Designing a minibinder against Methanolobus fructokinase

The target is a fructokinase from Methanolobus, an enzyme that phosphorylates fructose. The sequence used here may represent just one domain of the protein.

Target sequence: MNRVFAISETFYDILIVKGKPIAACPGGSMLNCSVSLGRAGIPVSFISEFAHDKVGDMIHDLLVENNVATKHLFRFHGNSPLALAFLDHRNEATYQFYDEFPQERLIIEIPDFASDDIVMFGSILSVTKETRKELESIIHAAKDAGSTIIYDPNFRRSQLPLLHDIKPMIMKNISYSDIVRASHEDMRMIHGCSNAEEAYGFVLENGCDHLMYTTSSEGVHLKTPLLSKYYKVPTIETVSTVGAGDNFDAGLAYMLYSKGINSINSVSESNWDEIIRMATDFASHVCMSTDNYISNTFASGLKKIEH

The starting binder is a helical miniprotein of 77 residues: GMSERERLIEEAASLLEIIEILSEGIRNLDFDDDNEEELDLLFEALKNANARLAEVKARLTEEEREEAERRAEERMR

Predicted complex (target, then binder):
């Protein structure tokens, strides 16, 4: 029996255009992934932290409403983190973060992981110094149990000034991972990679031999010890790319769960083809809307994959 | 004159300024074919600045690193 655990930061995002707030919603890389998985009927737990405040209650309710388990959330006293996203004329966001984290961070009961569990982590939390020990305790527990570890750096342009401090943690995260899923933009910012071969070289050097390298609207490069394969992404009418990577991750986890895969080294080429197709479908669906996760209509149209 | 410790702190502060300028330049460009050559130059410069900063910071104490950060922030207003 597979379970999926998704680990990242949670911020309440407020989108500001020309000085006006025009939208607000819970945000976080693996929060989006978790909601999509919960809608798809996957037993998923979200591991994160936010406060016992009105914002935190809204985030918690969103998770519960979408069948995401909340047992491993750390709900602290205080105010939940906020992220102000200021969009410029090119729809590029500049972020300003407002947070008041307690001294003790990410205080959760570590799950009793199993070898058929899938553990996904990444984004800002994966490179946050203040939670590093707590995060590594969780990841080590998962590794000791033989769980499949998936790392999504989800590196933000706003983190570029801090890369010198962040990169050692990224390299260590890669070393924990069975699969790294990263965009061309991630790898260019983190290590100056210009293509999938250079990105795979960096990931290999740091101890992971499975890379899914996504190139926006063009395609996906899969690199494994046995395969080097390119998947062209169908042309779609893009509304928003927000959440595309997170939903690619959701589709990946959905397929690993649905096919009962608990060792990625045994995955056939035909199974990788199906996994990449579904991950792309999740991402594409989200790109055709303003939502950060798959719709309930899309989710109800999914059928369990027969073995 | 400037001590070795002061020179290292000052170098770190200057690198932090350079990294911020390069990061801003990258943020202002679309990742497309029209900007590919400019992005290549900016990312190469950023990679080199980050590598040098890591070397310099490894030779500094935590207090000295914080001082370099303060200087960089003050200069960038």
């Amino acid at each position: 029996m597979n379970r999926v655990f998704a680990i990242s930061e949670t911020f309440y995002d407020i989108l500001i255009v020309k000085g006006k707030p025009i939208a607000a919603c819970p945000g976080g890389s693996m929060l989006n992934c978790s909601v999509s998985l919960g809608r798809a009927g996957i037993p998923v737990s979200f591991i994160s932290e936010f406060a016992h405040d009105k914002v935190g209650d809204m985030i918690h309710d969103l998770l519960v409403e979408n069948n995401v388990a909340t047992k491993h959330l750390f709900r602290f006293h205080g105010n939940s983190p906020l992220a102000l996203a200021f969009l410029d004329h090119r729809n590029e966001a500049t972020y300003q973060f407002y947070d008041e984290f307690p001294q003790e961070r990410l205080i959760i009961e570590i799950p009793d992981f199993a070898s058929d569990d899938i553990v996904m982590f990444g984004s800002i939390l994966s490179v946050t110094k203040e939670t590093r020990k707590e995060l590594e305790s969780i990841i080590h527990a998962a590794k000791d149990a033989g769980s499949t570890i998936i790392y999504d750096p989800n590196f933000r342009r706003s983190q570029l000034p801090l890369l010198h401090d962040i990169k050692p943690m990224i390299m260590k995260n890669i070393s924990y991972s069975d699969i790294v899923r990263a965009s061309h933009e991630d790898m260019r910012m983190i290590h100056g990679c210009s293509n999938a071969e250079e990105a795979y070289g960096f990931v290999l050097e740091n101890g992971c031999d499975h890379l899914m390298y996504t190139t926006s609207s063009e395609g996906v490069h899969l690199k494994t010890p046995l395969l080097s394969k390119y998947y062209k992404v169908p042309t779609i009418e893009t509304v928003s790319t927000v959440g595309a990577g997170d939903n690619f991750d959701a589709g990946l986890a959905y397929m690993l769960y649905s096919k009962g895969i608990n060792s990625i080294n045994s995955v056939s080429e035909s199974n990788w083809d199906e996994i990449i197709r579904m991950a792309t479908d999740f991402a594409s669906h989200v790109c055709m809307s303003t939502d950060n996760y798959i719709s309930n209509t899309f989710a109800s149209g999914l059928k369990k994959i027969e073995h | 004159g400037m001590s070795e410790r002061e020179r290292l702190i000052e170098e770190a502060a200057s690198l932090l300024e350079i990294i911020e300028i390069l990061s801003e330049g990258i943020r202002n460009l679309d990742f497309d074919d029209d900007n590919e050559e400019e992005l290549d130059l900016l990312f190469e410069a950023l990679k080199n600045a980050n590598a040098r900063l890591a070397e310099v910071k490894a030779r500094l104490t935590e207090e000295e690193r914080e001082e370099a950060e303060r200087r960089a922030e003050e200069r960038m207003r």

The site is mostly helical and takes in two stretches of the target, Arg157 to Asp165 and Glu185 to Gly192, with Glu92 and Lys129 nearby. Every structure and every effect on binding described here is a computed estimate, and none has been measured. Each design adds its swaps to the best design so far and is compared with it. At the outset that is the starting binder, which the prediction cannot place on the target with confidence.

The first design is E20N + F31H, in the binder's first helix and the loop after it. With the starting placement uncertain, neither Glu20 nor Phe31 has known partners. Evaluated together, the swaps hurt predicted binding and are dropped. This variant has no reliable placement either, so contacts cannot explain the result. Chemically, it gives up a negative charge and makes a hydrophobic ring more polar.

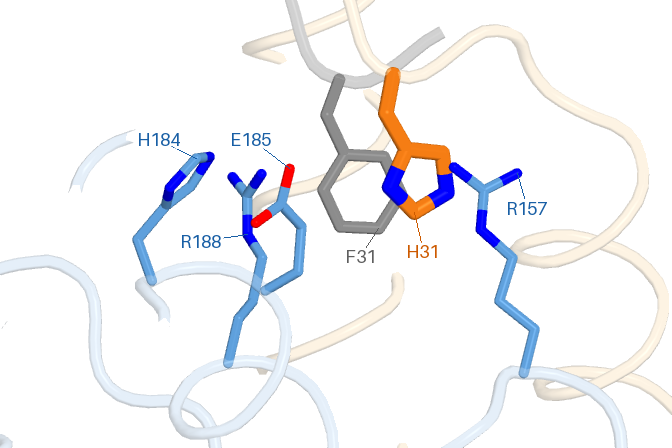
F31H near target Arg157, His184, Glu185 and Arg188, with the old side chain in gray, the new one in orange and target residues in blue. The close-ups each come from a single predicted structure, whose polar contacts are dashed; only those that persist from model to model count as bonds in the text.

E20N + F31Q changes the same Glu20 and Phe31, this time putting a flexible amide in the loop. The predicted effect on binding is unfavorable, and the starting binder stays. Again the binder finds no definite position. Both designs share Asn20 and both lose the phenyl ring, so either change could be responsible.

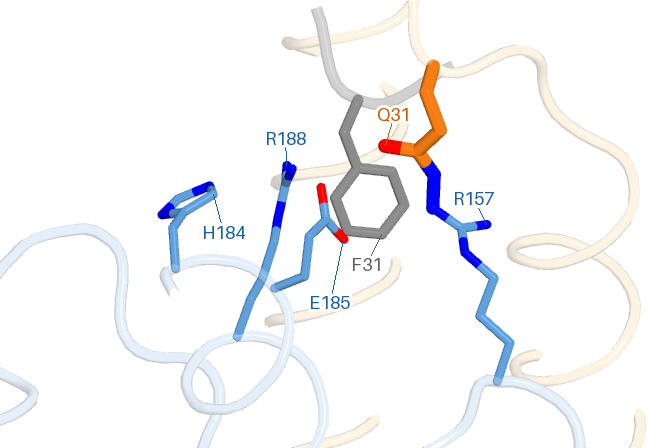
F31Q shown with target Arg157, His184, Glu185 and Arg188.

L29A + N50Q shortens Leu29 in the loop and lengthens Asn50 in the second helix, neither of which can yet be assigned a contact. The variant shows poorer predicted binding and is set aside. Its position on the target remains uncertain, leaving no structural explanation.

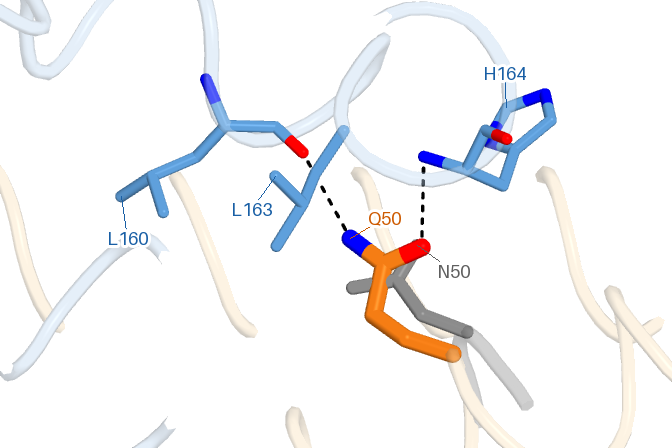
N50Q shown with target Leu160, Leu163 and His164.

R27S + K47H replaces two long, positively charged side chains, Arg27 in the first helix and Lys47 in the second, both without established partners. This pair helps predicted binding and becomes the best design so far. The binder now has a definite position. Its His47 hydrogen-bonds to the backbone of target Arg188 and Met189 and rests against His191, while Ser27 only grazes target Arg157. A compact ring that can donate a hydrogen bond plausibly suits the end of this target helix, where backbone carbonyls tend to be exposed. Shedding positive charge near the target's arginines may also help, and the two contributions cannot be separated.

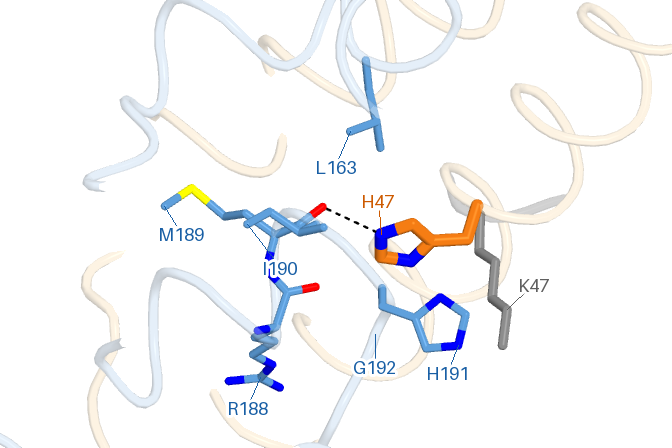
K47H shown with target Leu163 and the stretch from Arg188 to Gly192.

Next is K57F + E69K. Binder Lys57, in the second helix, lies against target His164, hydrogen-bonds to it and forms a salt bridge with Asp165. Glu69, in the third helix, makes no lasting contact. The modelled effect is favorable for binding, and both swaps are carried forward. Phe57 touches His164 only lightly, and Lys69 now supplies the salt bridge to Asp165. The likely reading is that the target's aspartate keeps a positive partner, delivered from another helix, while an acidic residue leaves its neighborhood. Neither swap is tested alone.

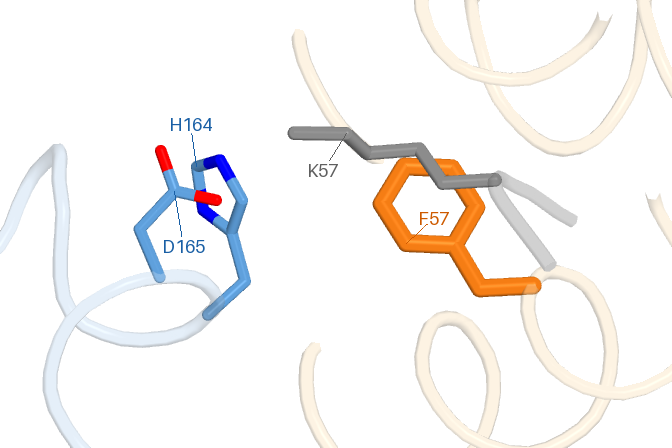
K57F shown with target His164 and Asp165.

In D30W + L39I, the binder's loop residue Asp30 has no persistent partner, and Leu39 in the second helix just brushes target Arg188. The variant shows essentially unchanged predicted binding and is not kept. Trp30 lies against target Arg157, Glu185 and Met189, and Ile39 keeps the light touch on Arg188. Elsewhere, binder Phe31 gains contact with target Glu92, while Ser23 loses Leu160. The gains at the loop may be offset by that loss, or may be worth little on such a charged, exposed surface.

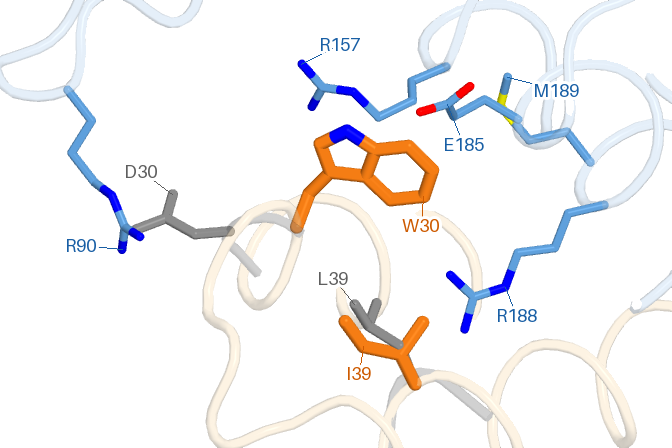
D30W + L39I shown with target Arg90, Arg157, Glu185, Arg188 and Met189.

F43I + H47L changes neighboring turns of the second helix. Binder Phe43 sits against target Arg188 and Met189. His47, in the best design so far, hydrogen-bonds to the backbone of Arg188, Met189 and Gly192 and contacts Ile190, His191 and Gly192. These swaps hurt computed binding and are discarded. Ile43 reaches only Arg188, and Leu47 only His191, since a leucine side chain cannot form hydrogen bonds. Other contacts shift: binder Ile26 gains a backbone hydrogen bond to Arg157, Phe31 meets Met189, and Leu46 takes up contact with Leu160 as Ser23 loses it. These gains apparently do not replace the hold on the end of the target helix.

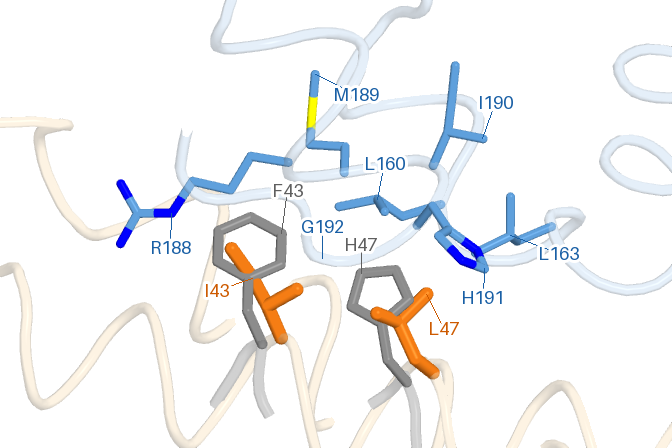
F43I + H47L shown with target Leu160, Leu163 and Arg188 through Gly192.

L39Y + F43T alters binder Leu39, at the fringe of target Arg188, and Phe43, which covers Arg188 and Met189. The predicted effect is strongly unfavorable, and the swaps are dropped. The binder can no longer be placed reliably. Threonine is small, polar and a poor helix former, so it probably cannot stand in for the ring, though crowding by Tyr39 could also contribute.

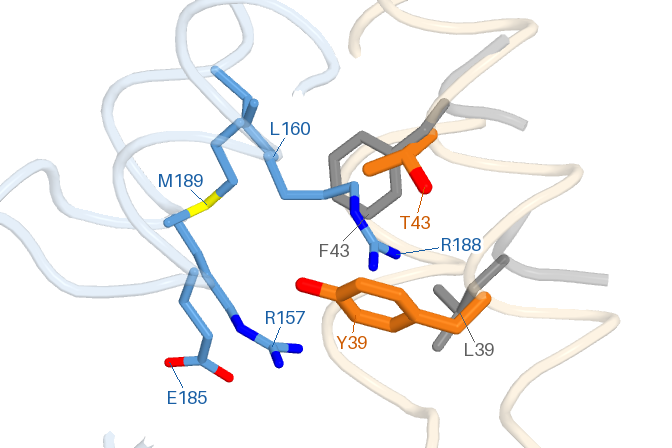
L39Y + F43T shown with target Arg157, Leu160, Glu185, Arg188 and Met189.

E20D + L53Q concerns the other stretch of the site, where binder Glu20 leans on target Pro161 and Leu53 on His164. This variant shows much poorer predicted binding and is not retained. Its placement is uncertain, so any reason is tentative. Aspartate has less reach than glutamate and favors helices less, while glutamine makes a nonpolar contact polar. Either could loosen this side of the interface.

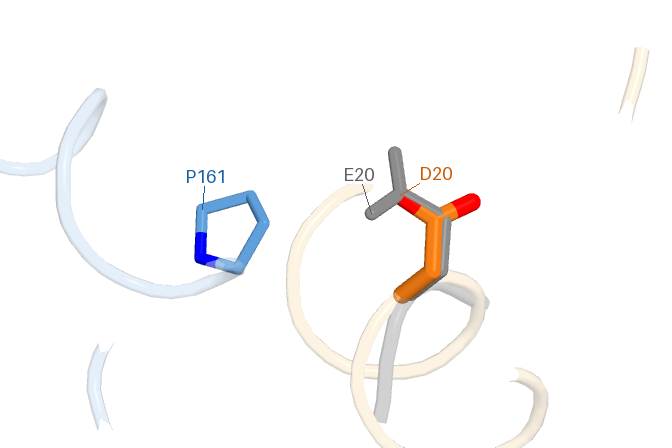
E20D near target Pro161, with the variant laid onto the earlier design's pose.

In S23Q + L29D, binder Ser23 fits against target Leu160 and Pro161, and Leu29 makes glancing contact with Arg157. The pair badly hurts predicted binding and is left behind. No dependable complex emerges. Glutamine may be too long for the space serine occupies. Aspartate might seem a natural partner for Arg157, but it removes a hydrophobic side chain and adds charge to an already acidic loop.

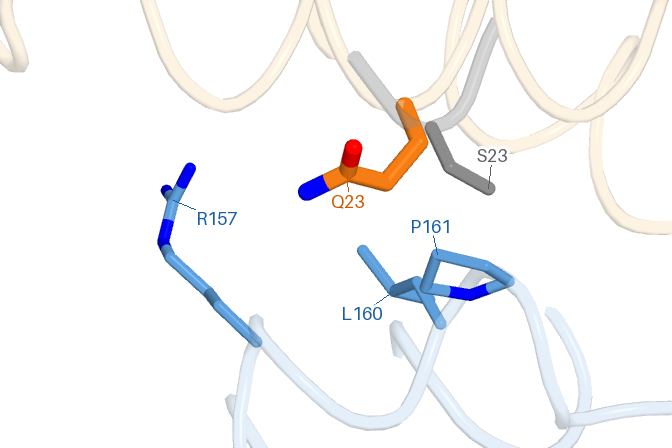
S23Q shown with target Arg157, Leu160 and Pro161.

E36G + H47L replaces binder Glu36, which forms a salt bridge with target Arg188, and His47, with its hydrogen bonds to the backbone around Met189. The computed effect on binding is very unfavorable, and neither swap is kept. The binder loses its defined position. Both swaps remove polar links to the same target helix, and glycine may also fray the start of the binder's second helix. The drop is larger than when H47L came with F43I, which suggests that Glu36 matters too.

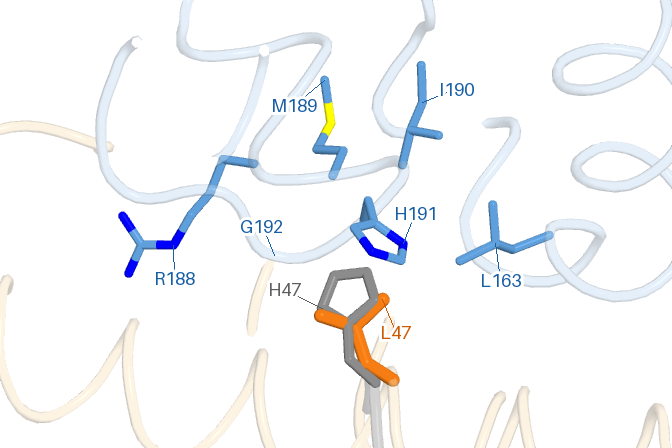
H47L shown with target Leu163 and Arg188 through Gly192.

S14D + L46Y changes Ser14, in the first helix with no regular target contact, and Leu46, in the second helix and only just reaching target Leu160. The variant shows far better predicted binding and becomes the best design so far. Tyr46 lies against target Leu160 and Leu163 and hydrogen-bonds to the backbone of Leu160. Binder Phe31 also gains contact with Met189, while Asp14 stays clear of the target. Tyrosine is the likelier source of the gain, since its ring can cover the leucines while its hydroxyl reaches the main chain. An indirect contribution from Asp14 remains possible.

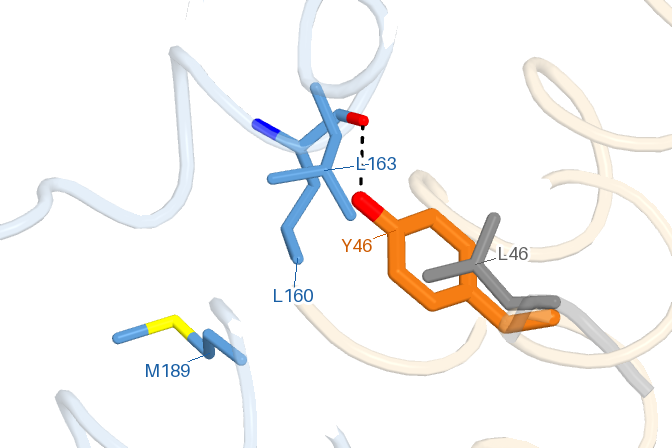
L46Y shown with target Leu160, Leu163 and Met189.

E20Y + N28P changes binder Glu20, still against target Pro161, and Asn28, which ends the first helix without a stable partner. Together they neither help nor hurt predicted binding appreciably, and they are not adopted. Tyr20 keeps the Pro161 contact, and Pro28 skims target Arg90 and Arg157. Binder Asp32 gains hydrogen bonds to His184 and Ser216 but also approaches the negative Glu185, so attraction and repulsion may cancel.

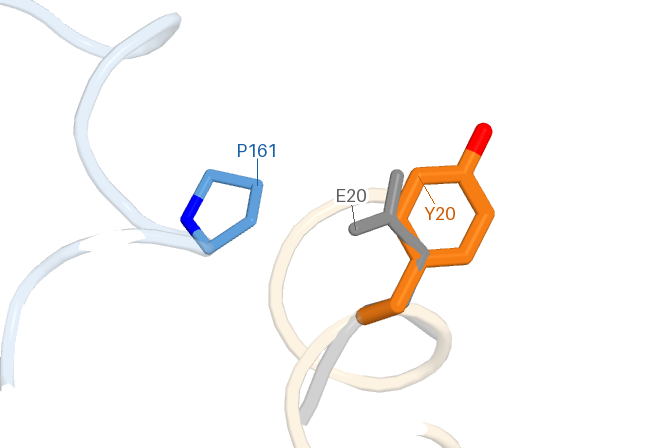
E20Y shown with target Pro161.

R5Q + R75A removes arginines from the binder's first and third helices, neither of which engages the target. The expected effect on binding is neutral, and the best design so far stands. Gln5 and Ala75 make no lasting contacts either, as fits positions away from the interface.

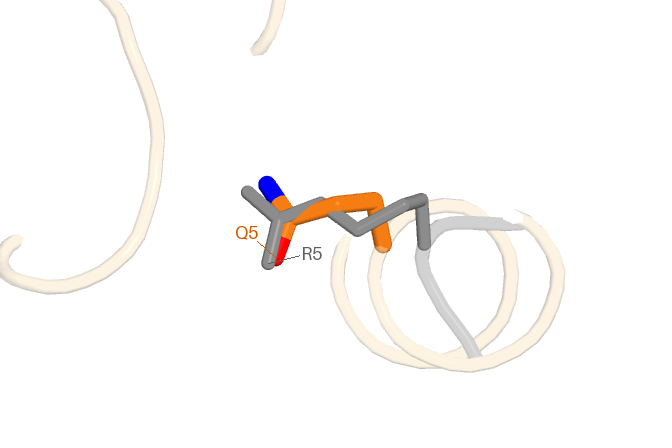
R5Q, with no target residue close enough to be drawn.

E20Y + E37P again replaces the glutamate beside target Pro161, along with binder Glu37, which has no consistent partner early in the second helix. The variant shows about the same predicted binding and is not carried forward. Tyr20 rests on Pro161, Pro37 stays off the target, and Phe31 loses its contact with Met189. With tyrosine tolerated in two different pairings, position 20 seems to need some reach toward the proline more than a charge.

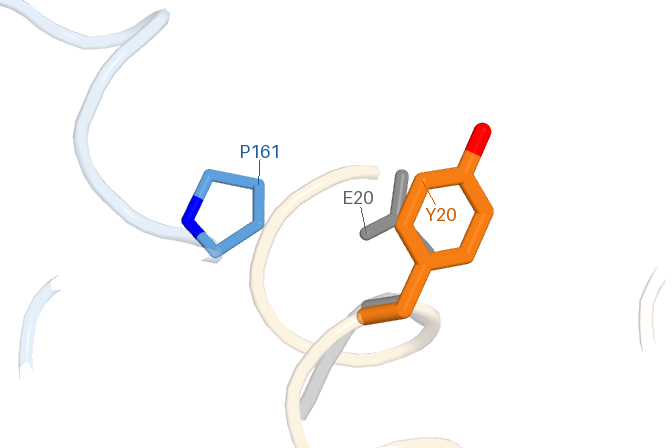
The E20Y swap beside target Pro161.

L39R + Y46L replaces binder Leu39, at the edge of target Arg188, and Tyr46, which contacts Leu160 and Leu163 and bonds to the Leu160 backbone. These swaps sharply hurt modelled binding and are dropped. Leu46 scarcely reaches Leu160, and Arg39 puts a positive charge beside Arg188. The salt bridge from binder Glu36 to Arg188 disappears, as does the contact between Phe31 and Met189. The result supports the importance of Tyr46, since Asp14 is still present, but repulsion from Arg39 could account for some of the loss.

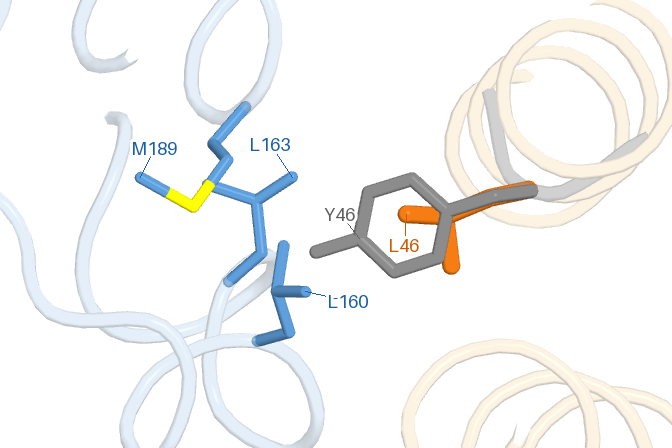
Y46L shown with target Leu160, Leu163 and Met189.

N28P + E73R changes binder Asn28 and, in the third helix, Glu73, neither of which holds a contact with the target. The predicted effect is neutral for binding, so the swaps are not kept. Pro28 brushes target Arg157, and Arg73 finds no partner. Binder Asp32 again hydrogen-bonds to His184 and Ser216 while nearing Glu185. Because this shift appears in both designs with Pro28, the proline probably reshapes the loop, with no evident net benefit.

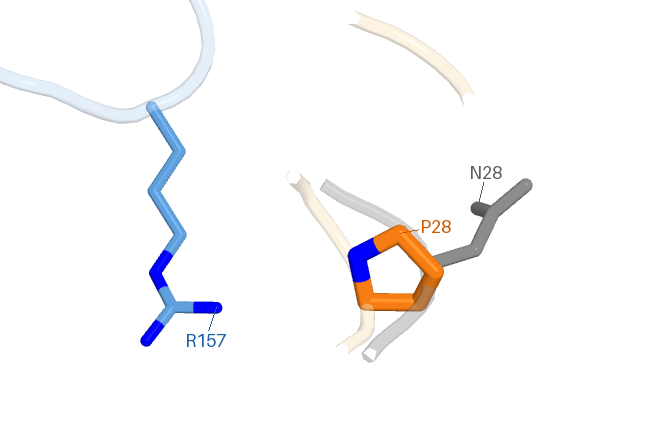
N28P shown with target Arg157.

The best design overall is the one made by S14D + L46Y, which carries S14D + R27S + L46Y + K47H + K57F + E69K relative to the start. It is predicted to bind far better than the starting binder, with a confidently modelled interface.

Final sequence: GMSERERLIEEAADLLEIIEILSEGISNLDFDDDNEEELDLLFEAYHNANARLAEVFARLTEEEREEAKRRAEERMR

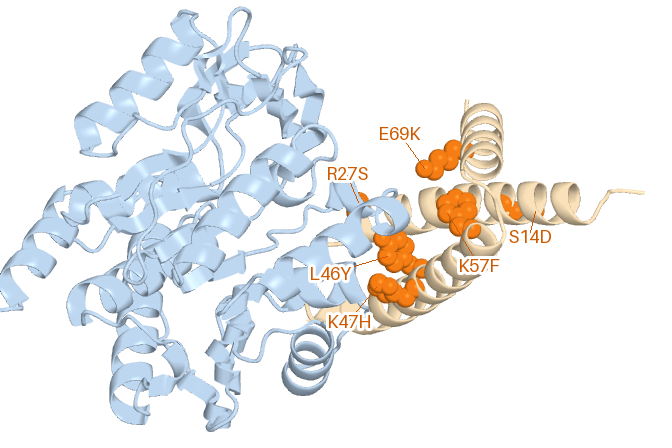
The final complex, with the target in pale blue, the binder in pale orange and side chains that differ from the start as orange spheres.

The predictions favor a binder whose second helix spans both stretches of the site, with side chains that combine close packing and hydrogen bonds to the target's backbone. At binder position 46 that means tyrosine, against target Leu160 and Leu163. At 47 it means histidine, at the helix end from Arg188 to Gly192. Phe43 covers Arg188 and Met189, and the acidic Glu36 and Asp40 pair with Arg188. Further along, Asn50 meets Leu163, the nonpolar Leu53 and Phe57 meet His164, and Lys69 offers Asp165 a positive charge. The first helix lines target Leu160 and Pro161 with Ile19, Glu20, a small Ser23 and Ile26. In the loop, the backbone of Leu29 bonds to Arg157, and Phe31 lies across Arg157, Glu185 and Met189.

Because the swaps came in pairs, the cautions are also inferences. The predictions disfavor leucine at 46 or 47, smaller side chains at 43, loss of the acid at 36, and tyrosine or arginine at 39. They also disfavor designs with short polar residues at 20, glutamine at 23 or 53, or a loop stripped of Leu29 or Phe31. The swaps tried at 5, 28, 37, 73 and 75 make little computed difference. Like charges still face each other at binder Asp30 and target Glu92, and at binder Lys69 and target Lys129, although the design that replaced Asp30 brought no predicted gain.